Student: The target is a FABP domain-containing protein from Cyclophyllidea: MEKFLGIWKVESNEDFHKFLNHFGVPSPLARLVASFGSTTEFSRIDENTYEIAISSVKGKTQAAFKLGEEFNEKCSGDTLLKSKITIDNGVMKHFQYGGNDDITTTRTINGELMTVIYNVGDLTCSRIYKRCTK

The starting minibinder is: SLRDQMMDAFDELYDKANAKFGPSELSREEWRELANEILDAGDAVSQVYQAIERLKREPELRELFLKVARIMEGQ

A model of the two together, with the target as the first chain:
Amino acid sequence: MEKFLGIWKVESNEDFHKFLNHFGVPSPLARLVASFGSTTEFSRIDENTYEIAISSVKGKTQAAFKLGEEFNEKCSGDTLLKSKITIDNGVMKHFQYGGNDDITTTRTINGELMTVIYNVGDLTCSRIYKRCTK
Amino acid sequence: SLRDQMMDAFDELYDKANAKFGPSELSREEWRELANEILDAGDAVSQVYQAIERLKREPELRELFLKVARIMEGQ
Repeated sequence: MEKFLGIWKVESNEDFHKFLNHFGVPSPLARLVASFGSTTEFSRIDENTYEIAISSVKGKTQAAFKLGEEFNEKCSGDTLLKSKITIDNGVMKHFQYGGNDDITTTRTINGELMTVIYNVGDLTCSRIYKRCTK
Repeated sequence: SLRDQMMDAFDELYDKANAKFGPSELSREEWRELANEILDAGDAVSQVYQAIERLKREPELRELFLKVARIMEGQ
């Protein structure tokens, strides 16, 4: 978890507009929305509890979690999903269940860059985040 | 013109979103191309209202799409 702590800002996307298309956003609106930045922050609340905070054009969300334990996560539209975050061999997997489709997000770090891969159904898309000091 | 007023709203949206969420991957020219594509679409009104619904937690951005919608409906 220690490698993931901090603030991360999106630097580039690959096919992220297709993720938005999957959830009903028509092109070209999806391409326009996908071009906006996003910030992900991981912070430590206590010894075994962390927080994920995401800021984007859809608003700001935040949730407290413990690794390997299910937690409720608010997503777009105020719907609560069941989520779980695990880390194995430096690879973070973020599972989200209970919506129309299950989403798996994989996060890996290489230096100051975090690669984020989204999987839903047969769709795969990615974003690259850069560590931010503010 | 009314078209120019709508494009000004899209320009302001670009600036506000970049300030809040960090720089867009798109240049201003590319952004304007997408905005024109939205306004020229046969479902332009539907796309604008979909944006309004998805931005209910971002009132400053939502208001800019509301300005576009008001201009479109004044036609």

Tutor: Every structure and binding outcome here is predicted, not measured.

Student: What happens with leucine in place of the binder's Ser24 and alanine in place of Leu55?

Tutor: The design is predicted to bind more weakly, and its placement is uncertain. Ser24 hydrogen-bonds to the target's Ser35, and Leu55 touches its Val57. Leucine lacks a hydroxyl and alanine has little reach, so either could be responsible.

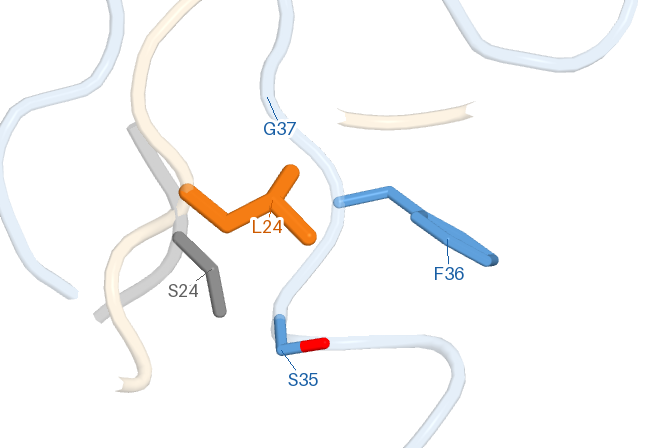
Leucine in place of Ser24 near target Ser35 and Phe36, with the old side chain gray, the new orange and the target blue. The close-ups each come from a single predicted structure, whose polar contacts are dashed; the description keeps to bonds found in a majority of the models.

Student: And histidine in place of Phe21?

Tutor: Predicted binding is weaker, with no reliable pose. Phe21 lies against the target's Gly37, Ser56 and Val57, and a smaller, more polar ring may cover them less well here.

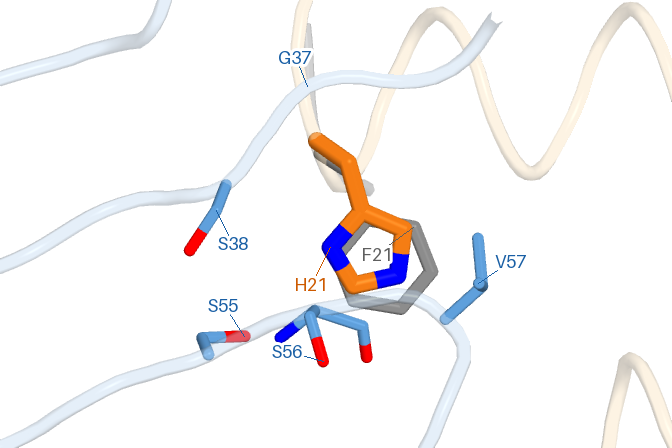
Histidine in place of Phe21, by target Gly37, Ser56 and Val57.

Student: Glutamine in place of Glu25, with isoleucine in place of Trp31?

Tutor: This too is predicted to bind more weakly, without settling into position. Glu25 hydrogen-bonds to the target's Asn13, while Trp31 covers its Leu32 and Phe36. Losing either the charge or the broad ring might matter.

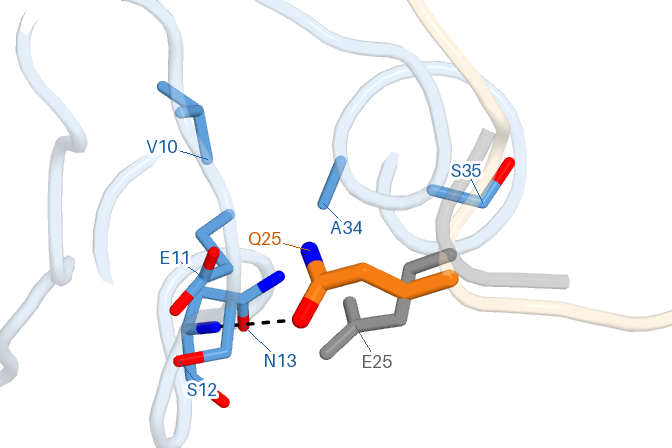
Glutamine in place of Glu25, by target Asn13 and Ser35.

Student: Tyrosine in place of Glu25 and methionine in place of Leu26?

Tutor: The pair is expected to bind more weakly, and the pose is doubtful. Both original residues meet the target's Ser35, Glu25 through its backbone. A bulky ring may disturb this binder loop, though methionine could contribute.

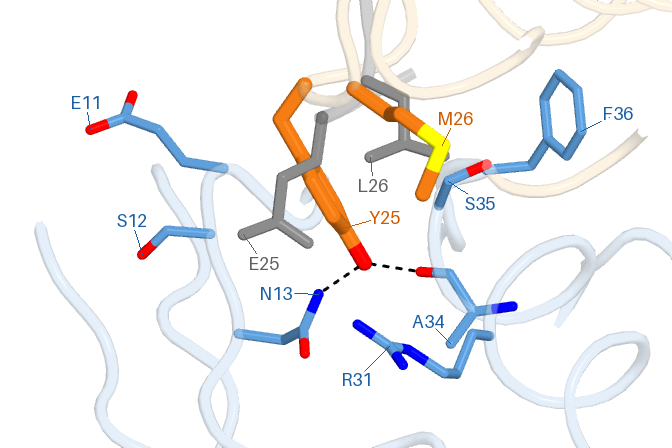
Tyrosine in place of Glu25 and methionine in place of Leu26, by target Asn13 and Ser35.

Student: Phenylalanine in place of Leu34?

Tutor: It is predicted to bind more weakly, with no dependable placement. Leu34 rests against Arg31 and Leu32 on a target helix, where a rigid ring may fit poorly.

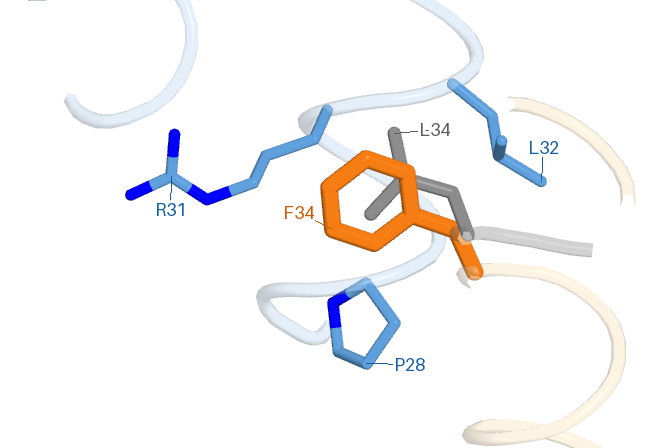
Phenylalanine in place of Leu34, by target Arg31 and Leu32.

Student: Phenylalanine in place of Glu37, plus tyrosine in place of Arg57?

Tutor: Modelled binding is weaker and the arrangement unclear. Glu37 touches the target's Pro28. Arg57 forms a salt bridge with its Asp78, albeit near the like-charged Lys74. Tyrosine cannot keep that bridge, which may be part of the cost.

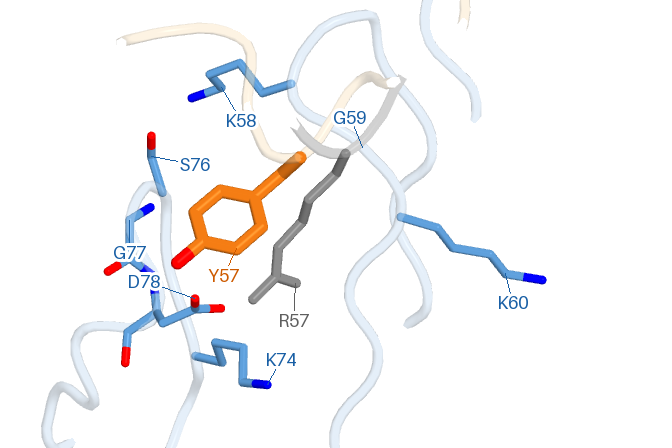
Tyrosine in place of Arg57, overlaid on the earlier pose, by target Lys74 and Asp78.

Student: Valine in place of Trp31 and arginine in place of Ile38?

Tutor: Again the design is predicted to bind more weakly and lacks a trustworthy pose. Valine offers less cover for the target's Leu32 and Phe36, and arginine brings charge where Ile38 meets its nonpolar Pro28 and Leu29. Either could hurt.

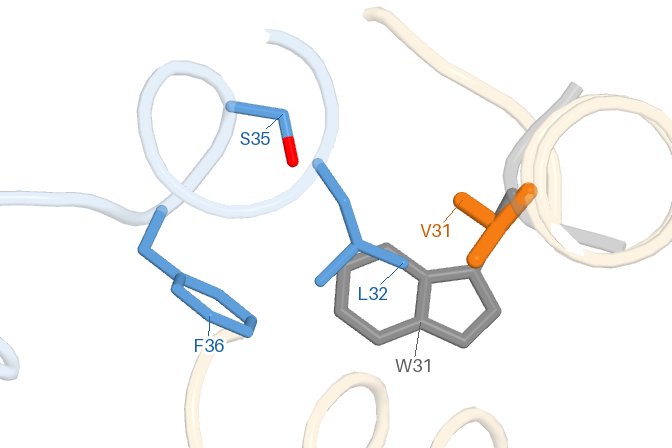
Valine in place of Trp31, overlaid on the earlier pose, by target Leu32 and Phe36.

Student: Phenylalanine in place of Leu55?

Tutor: This is predicted to bind far more tightly, and it replaces the starting design as the current lead. Leucine touches only the target's Val57, whereas the ring also reaches Val33 and Phe36, plausibly filling a hydrophobic hollow. The binder's Ile38 gains the target's Leu32, although Ser24 loses a hydrogen bond to Ser35.

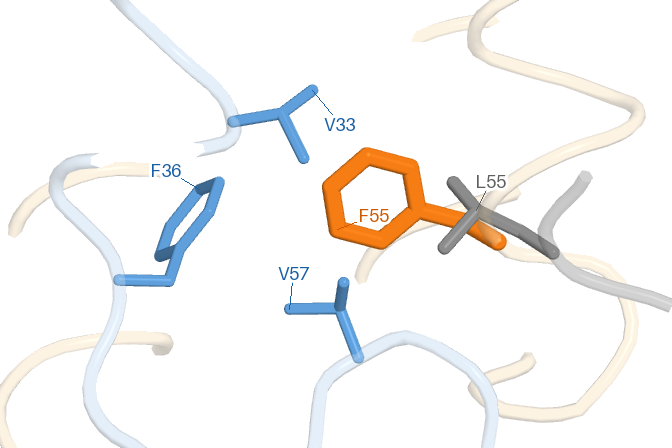
Phenylalanine in place of Leu55, by target Val33, Phe36 and Val57.

Student: Threonine in place of Asn18?

Tutor: It is predicted to bind more weakly than the current lead. Neither residue touches the target steadily, so the effect is probably indirect. Amid other gains and losses, the binder's Leu13 leaves the target's Phe36. Threonine's branched side chain may suit this helix less well.

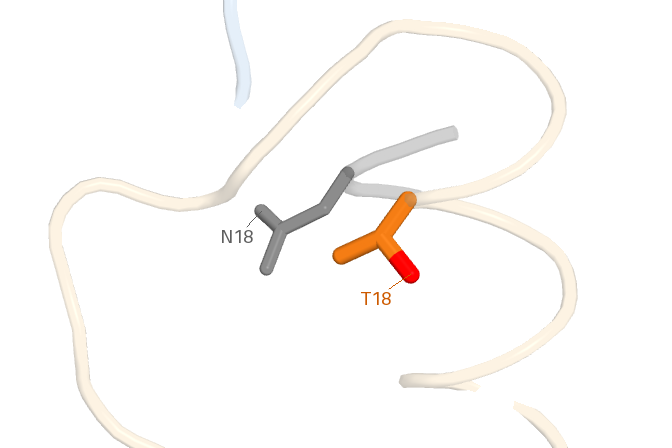
Threonine in place of Asn18, with no target residue near enough to draw.

Student: Phenylalanine in place of Trp31, with methionine in place of Gln50?

Tutor: Together they are predicted to bind more tightly, and both carry forward. Phe31 keeps the target's Leu32 and Phe36. Gln50 touches only its Pro26, while methionine adds Val25 and Leu29, nonpolar partners that suit it. This step alone cannot divide the credit.

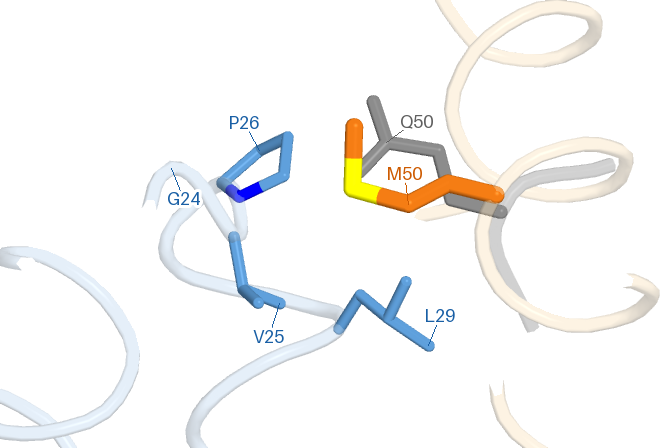
Methionine in place of Gln50, by target Val25, Pro26 and Leu29.

Student: Tyrosine in place of Gln47 and glutamate in place of Met50?

Tutor: The prediction is that this binds more weakly. Tyrosine retains the target's Pro26 and Pro28 but loses glutamine's hydrogen bond to the Leu29 backbone. Glutamate gives up the target's Val25 and puts charge against a greasy surface. Both are plausible costs.

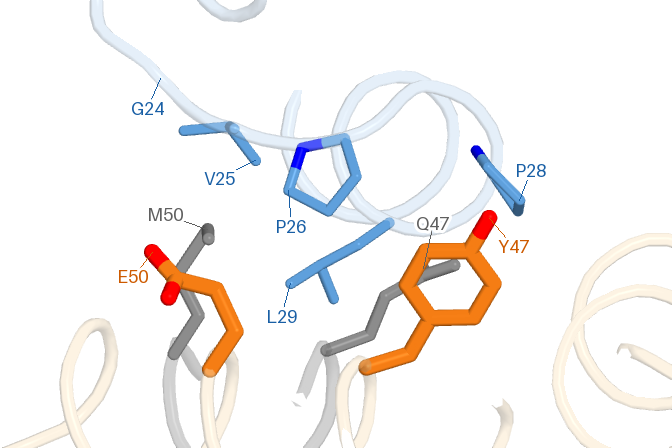
Tyrosine in place of Gln47 and glutamate in place of Met50, by target Pro26, Pro28 and Leu29.

Student: What about tryptophan in place of Phe31?

Tutor: That reversal is predicted to bind more weakly, so phenylalanine helps in its own right. Both rings touch the target's Leu32 and Phe36, but with tryptophan the binder's Leu13 loses Phe36. The larger ring may crowd its neighbors.

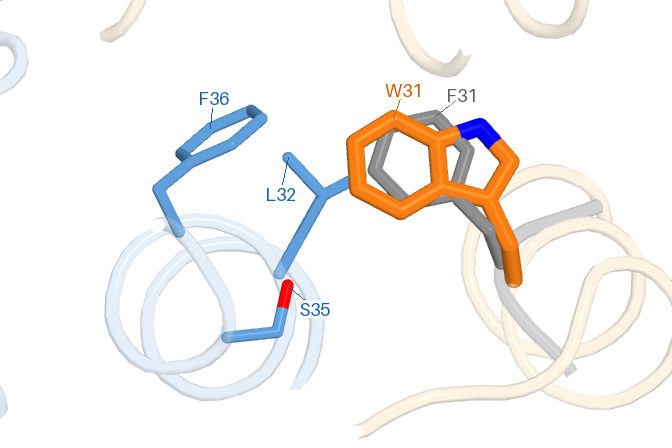
Tryptophan in place of Phe31, by target Leu32 and Phe36.

Student: Tryptophan in place of Ala51 and tyrosine in place of Glu58?

Tutor: This step is predicted to bind far more weakly, with no convincing pose. Ala51 sits against the target's Leu29, probably with little room for tryptophan. Glu58 lies along its Val57 and Gly59, and a ring might disrupt that too.

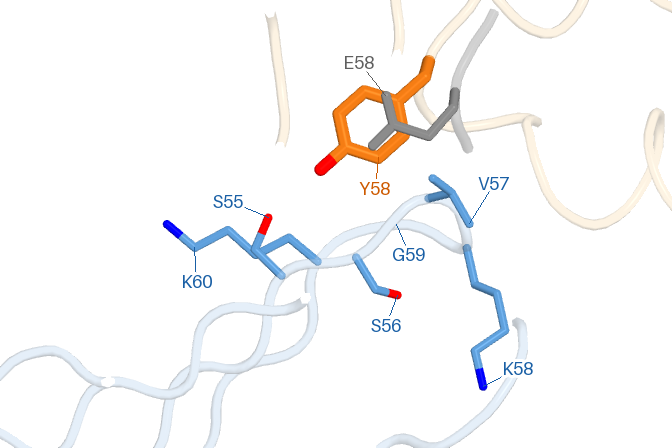
Tyrosine in place of Glu58, by target Val57 and Gly59.

Student: Methionine in place of Phe55?

Tutor: Predicted binding is about the same, and Phe55 stays. Methionine keeps only the target's Val57, while the binder's Phe21 gains target Ser55 and its Leu61 gains Val57. Those may compensate, so a ring seems not to be essential here.

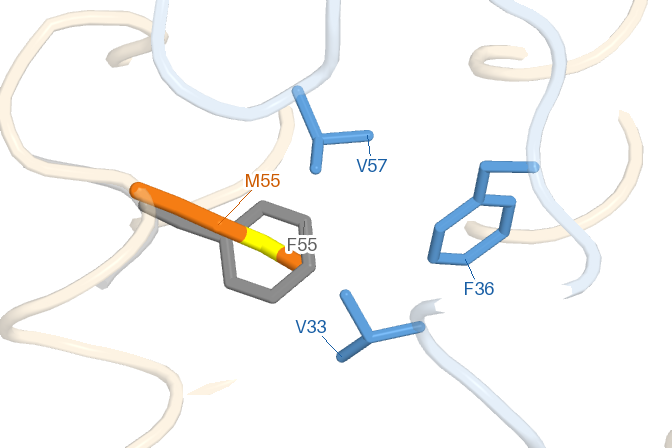
Methionine in place of Phe55, by target Val33, Phe36 and Val57.

Student: Histidine in place of Phe21, with glutamate in place of Arg54?

Tutor: The pair is predicted to bind more tightly and becomes the current lead. Histidine keeps phenylalanine's contacts and adds a hydrogen bond to the target's Ser56 backbone. Arg54 sits near the target's like-charged Lys58, and glutamate turns that repulsion into a salt bridge. Meanwhile the binder's Met50 loses target Val25 and Leu29.

Histidine alone fared worse in the starting design, so either glutamate drives the gain or histidine depends on its new surroundings.

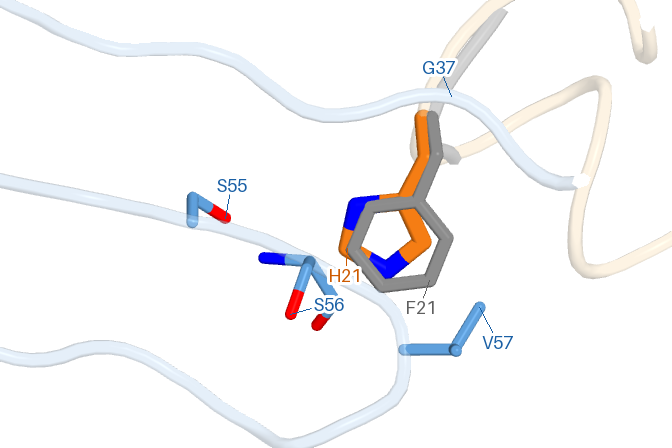
Histidine in place of Phe21, by target Gly37, Ser56 and Val57.

Student: Serine in place of Leu34 and leucine in place of Glu58?

Tutor: These are expected to bind far more weakly, leaving the placement unresolved. Serine is probably too small and polar to cover the target's Arg31 and Leu32, while leucine removes a charge beside its Val57 and Gly59. Their effects cannot be separated.

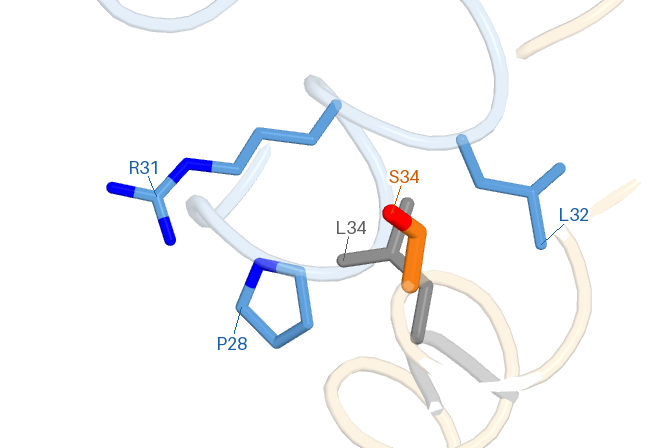
Serine in place of Leu34, overlaid on the earlier pose, by target Arg31 and Leu32.

Student: Tyrosine in place of Phe65?

Tutor: It is predicted to bind far more weakly. Phe65 only grazes the target's Leu32, and tyrosine brushes Leu29 as well. The binder's Ile38 loses Leu32, but other contacts form, so the contacts hardly explain the drop. Perhaps the hydroxyl is poorly accommodated among nonpolar side chains.

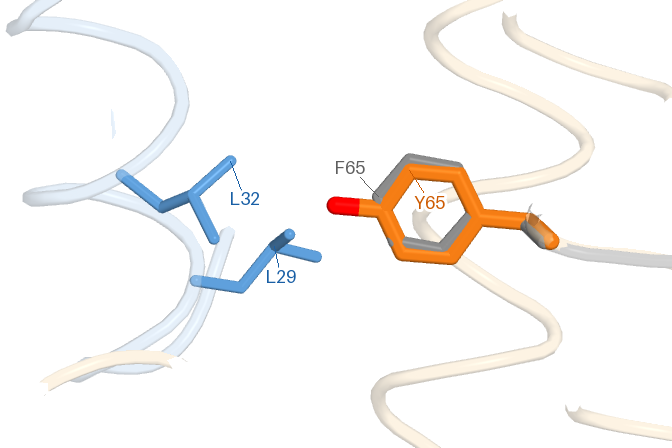
Tyrosine in place of Phe65, by target Leu29 and Leu32.

Student: Aspartate in place of Asn18, together with tyrosine in place of Phe65?

Tutor: Computed binding is again far weaker than the current lead's. Asn18 skims the target's Phe36, aspartate makes no lasting contact, and tyrosine brushes Leu29 and Leu32 as before. Tyrosine alone causes a large drop, so aspartate's effect is unclear.

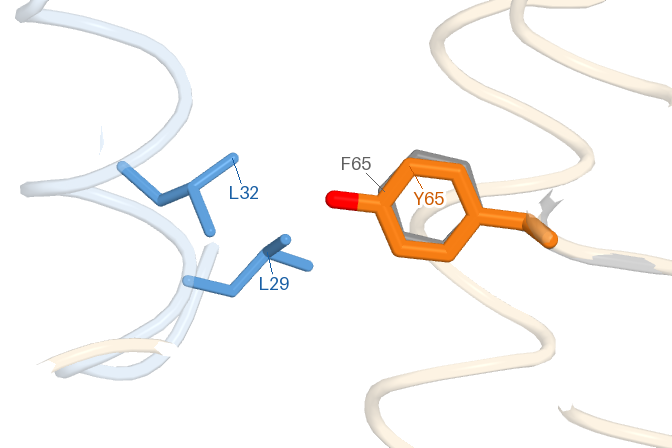
Tyrosine in place of Phe65, by target Leu29 and Leu32.

Student: Tryptophan in place of Phe31 and glutamine in place of Met50?

Tutor: Restoring both is predicted to make the design bind more weakly. Tryptophan keeps the target's Leu32 and Phe36, while position 50 trades Pro26 for Leu29. The binder's His21 loses its hydrogen bond to target Ser56, and Ile38 loses Leu29. This fits the earlier preference for Phe31 but does not isolate methionine.

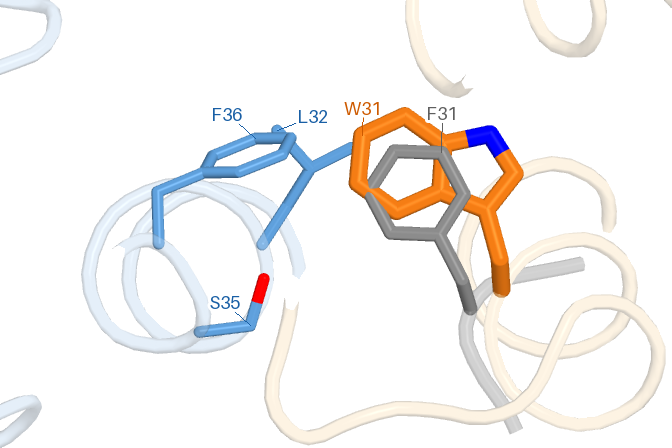
Tryptophan in place of Phe31, by target Leu32 and Phe36.

Student: Which design comes out best?

Tutor: The one carrying His21, Phe31, Met50, Glu54 and Phe55. It has a confidently modelled interface and is predicted to bind far more tightly than the start: SLRDQMMDAFDELYDKANAKHGPSELSREEFRELANEILDAGDAVSQVYMAIEEFKREPELRELFLKVARIMEGQ

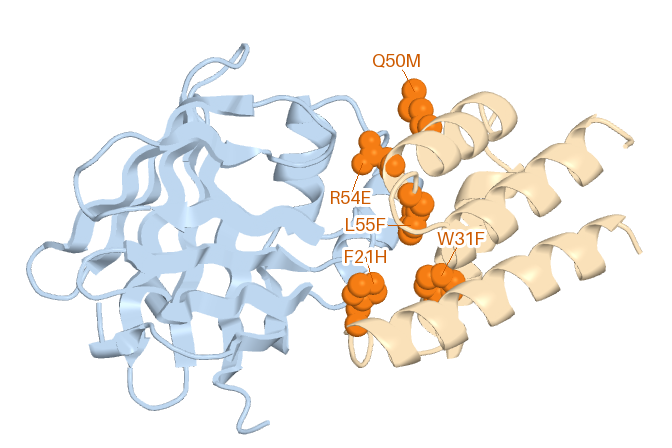
The final complex, with the target pale blue, the binder pale orange and the changed side chains as orange spheres.

Student: What does this target want from a binder?

Tutor: The predictions favor well-fitted hydrophobic cover over the target's Pro28, Leu29, Leu32, Val33, Phe36 and Val57. On the binder, that means phenylalanine at 31, phenylalanine or methionine at 55, Leu34, Ile38 and a small residue at 51, with Met50 beside target Pro26. Phe10, Leu13 and Ala17 add cover but are untested.

Around that core, the favored design pairs binder Ser24 and Glu25 with target Ser35 and Asn13, and binder His21 and Gln47 with the target backbone. Its Glu54 and Arg57 meet opposite charges on target Lys58 and Asp78. Support for these comes mostly from paired changes.

The predictions disfavor tryptophan at 31, phenylalanine at 34, threonine at 18 and especially tyrosine at 65. Less certainly, they argue against replacing Glu58, shrinking 31 to a branched side chain, or putting charge against the target's nonpolar patch.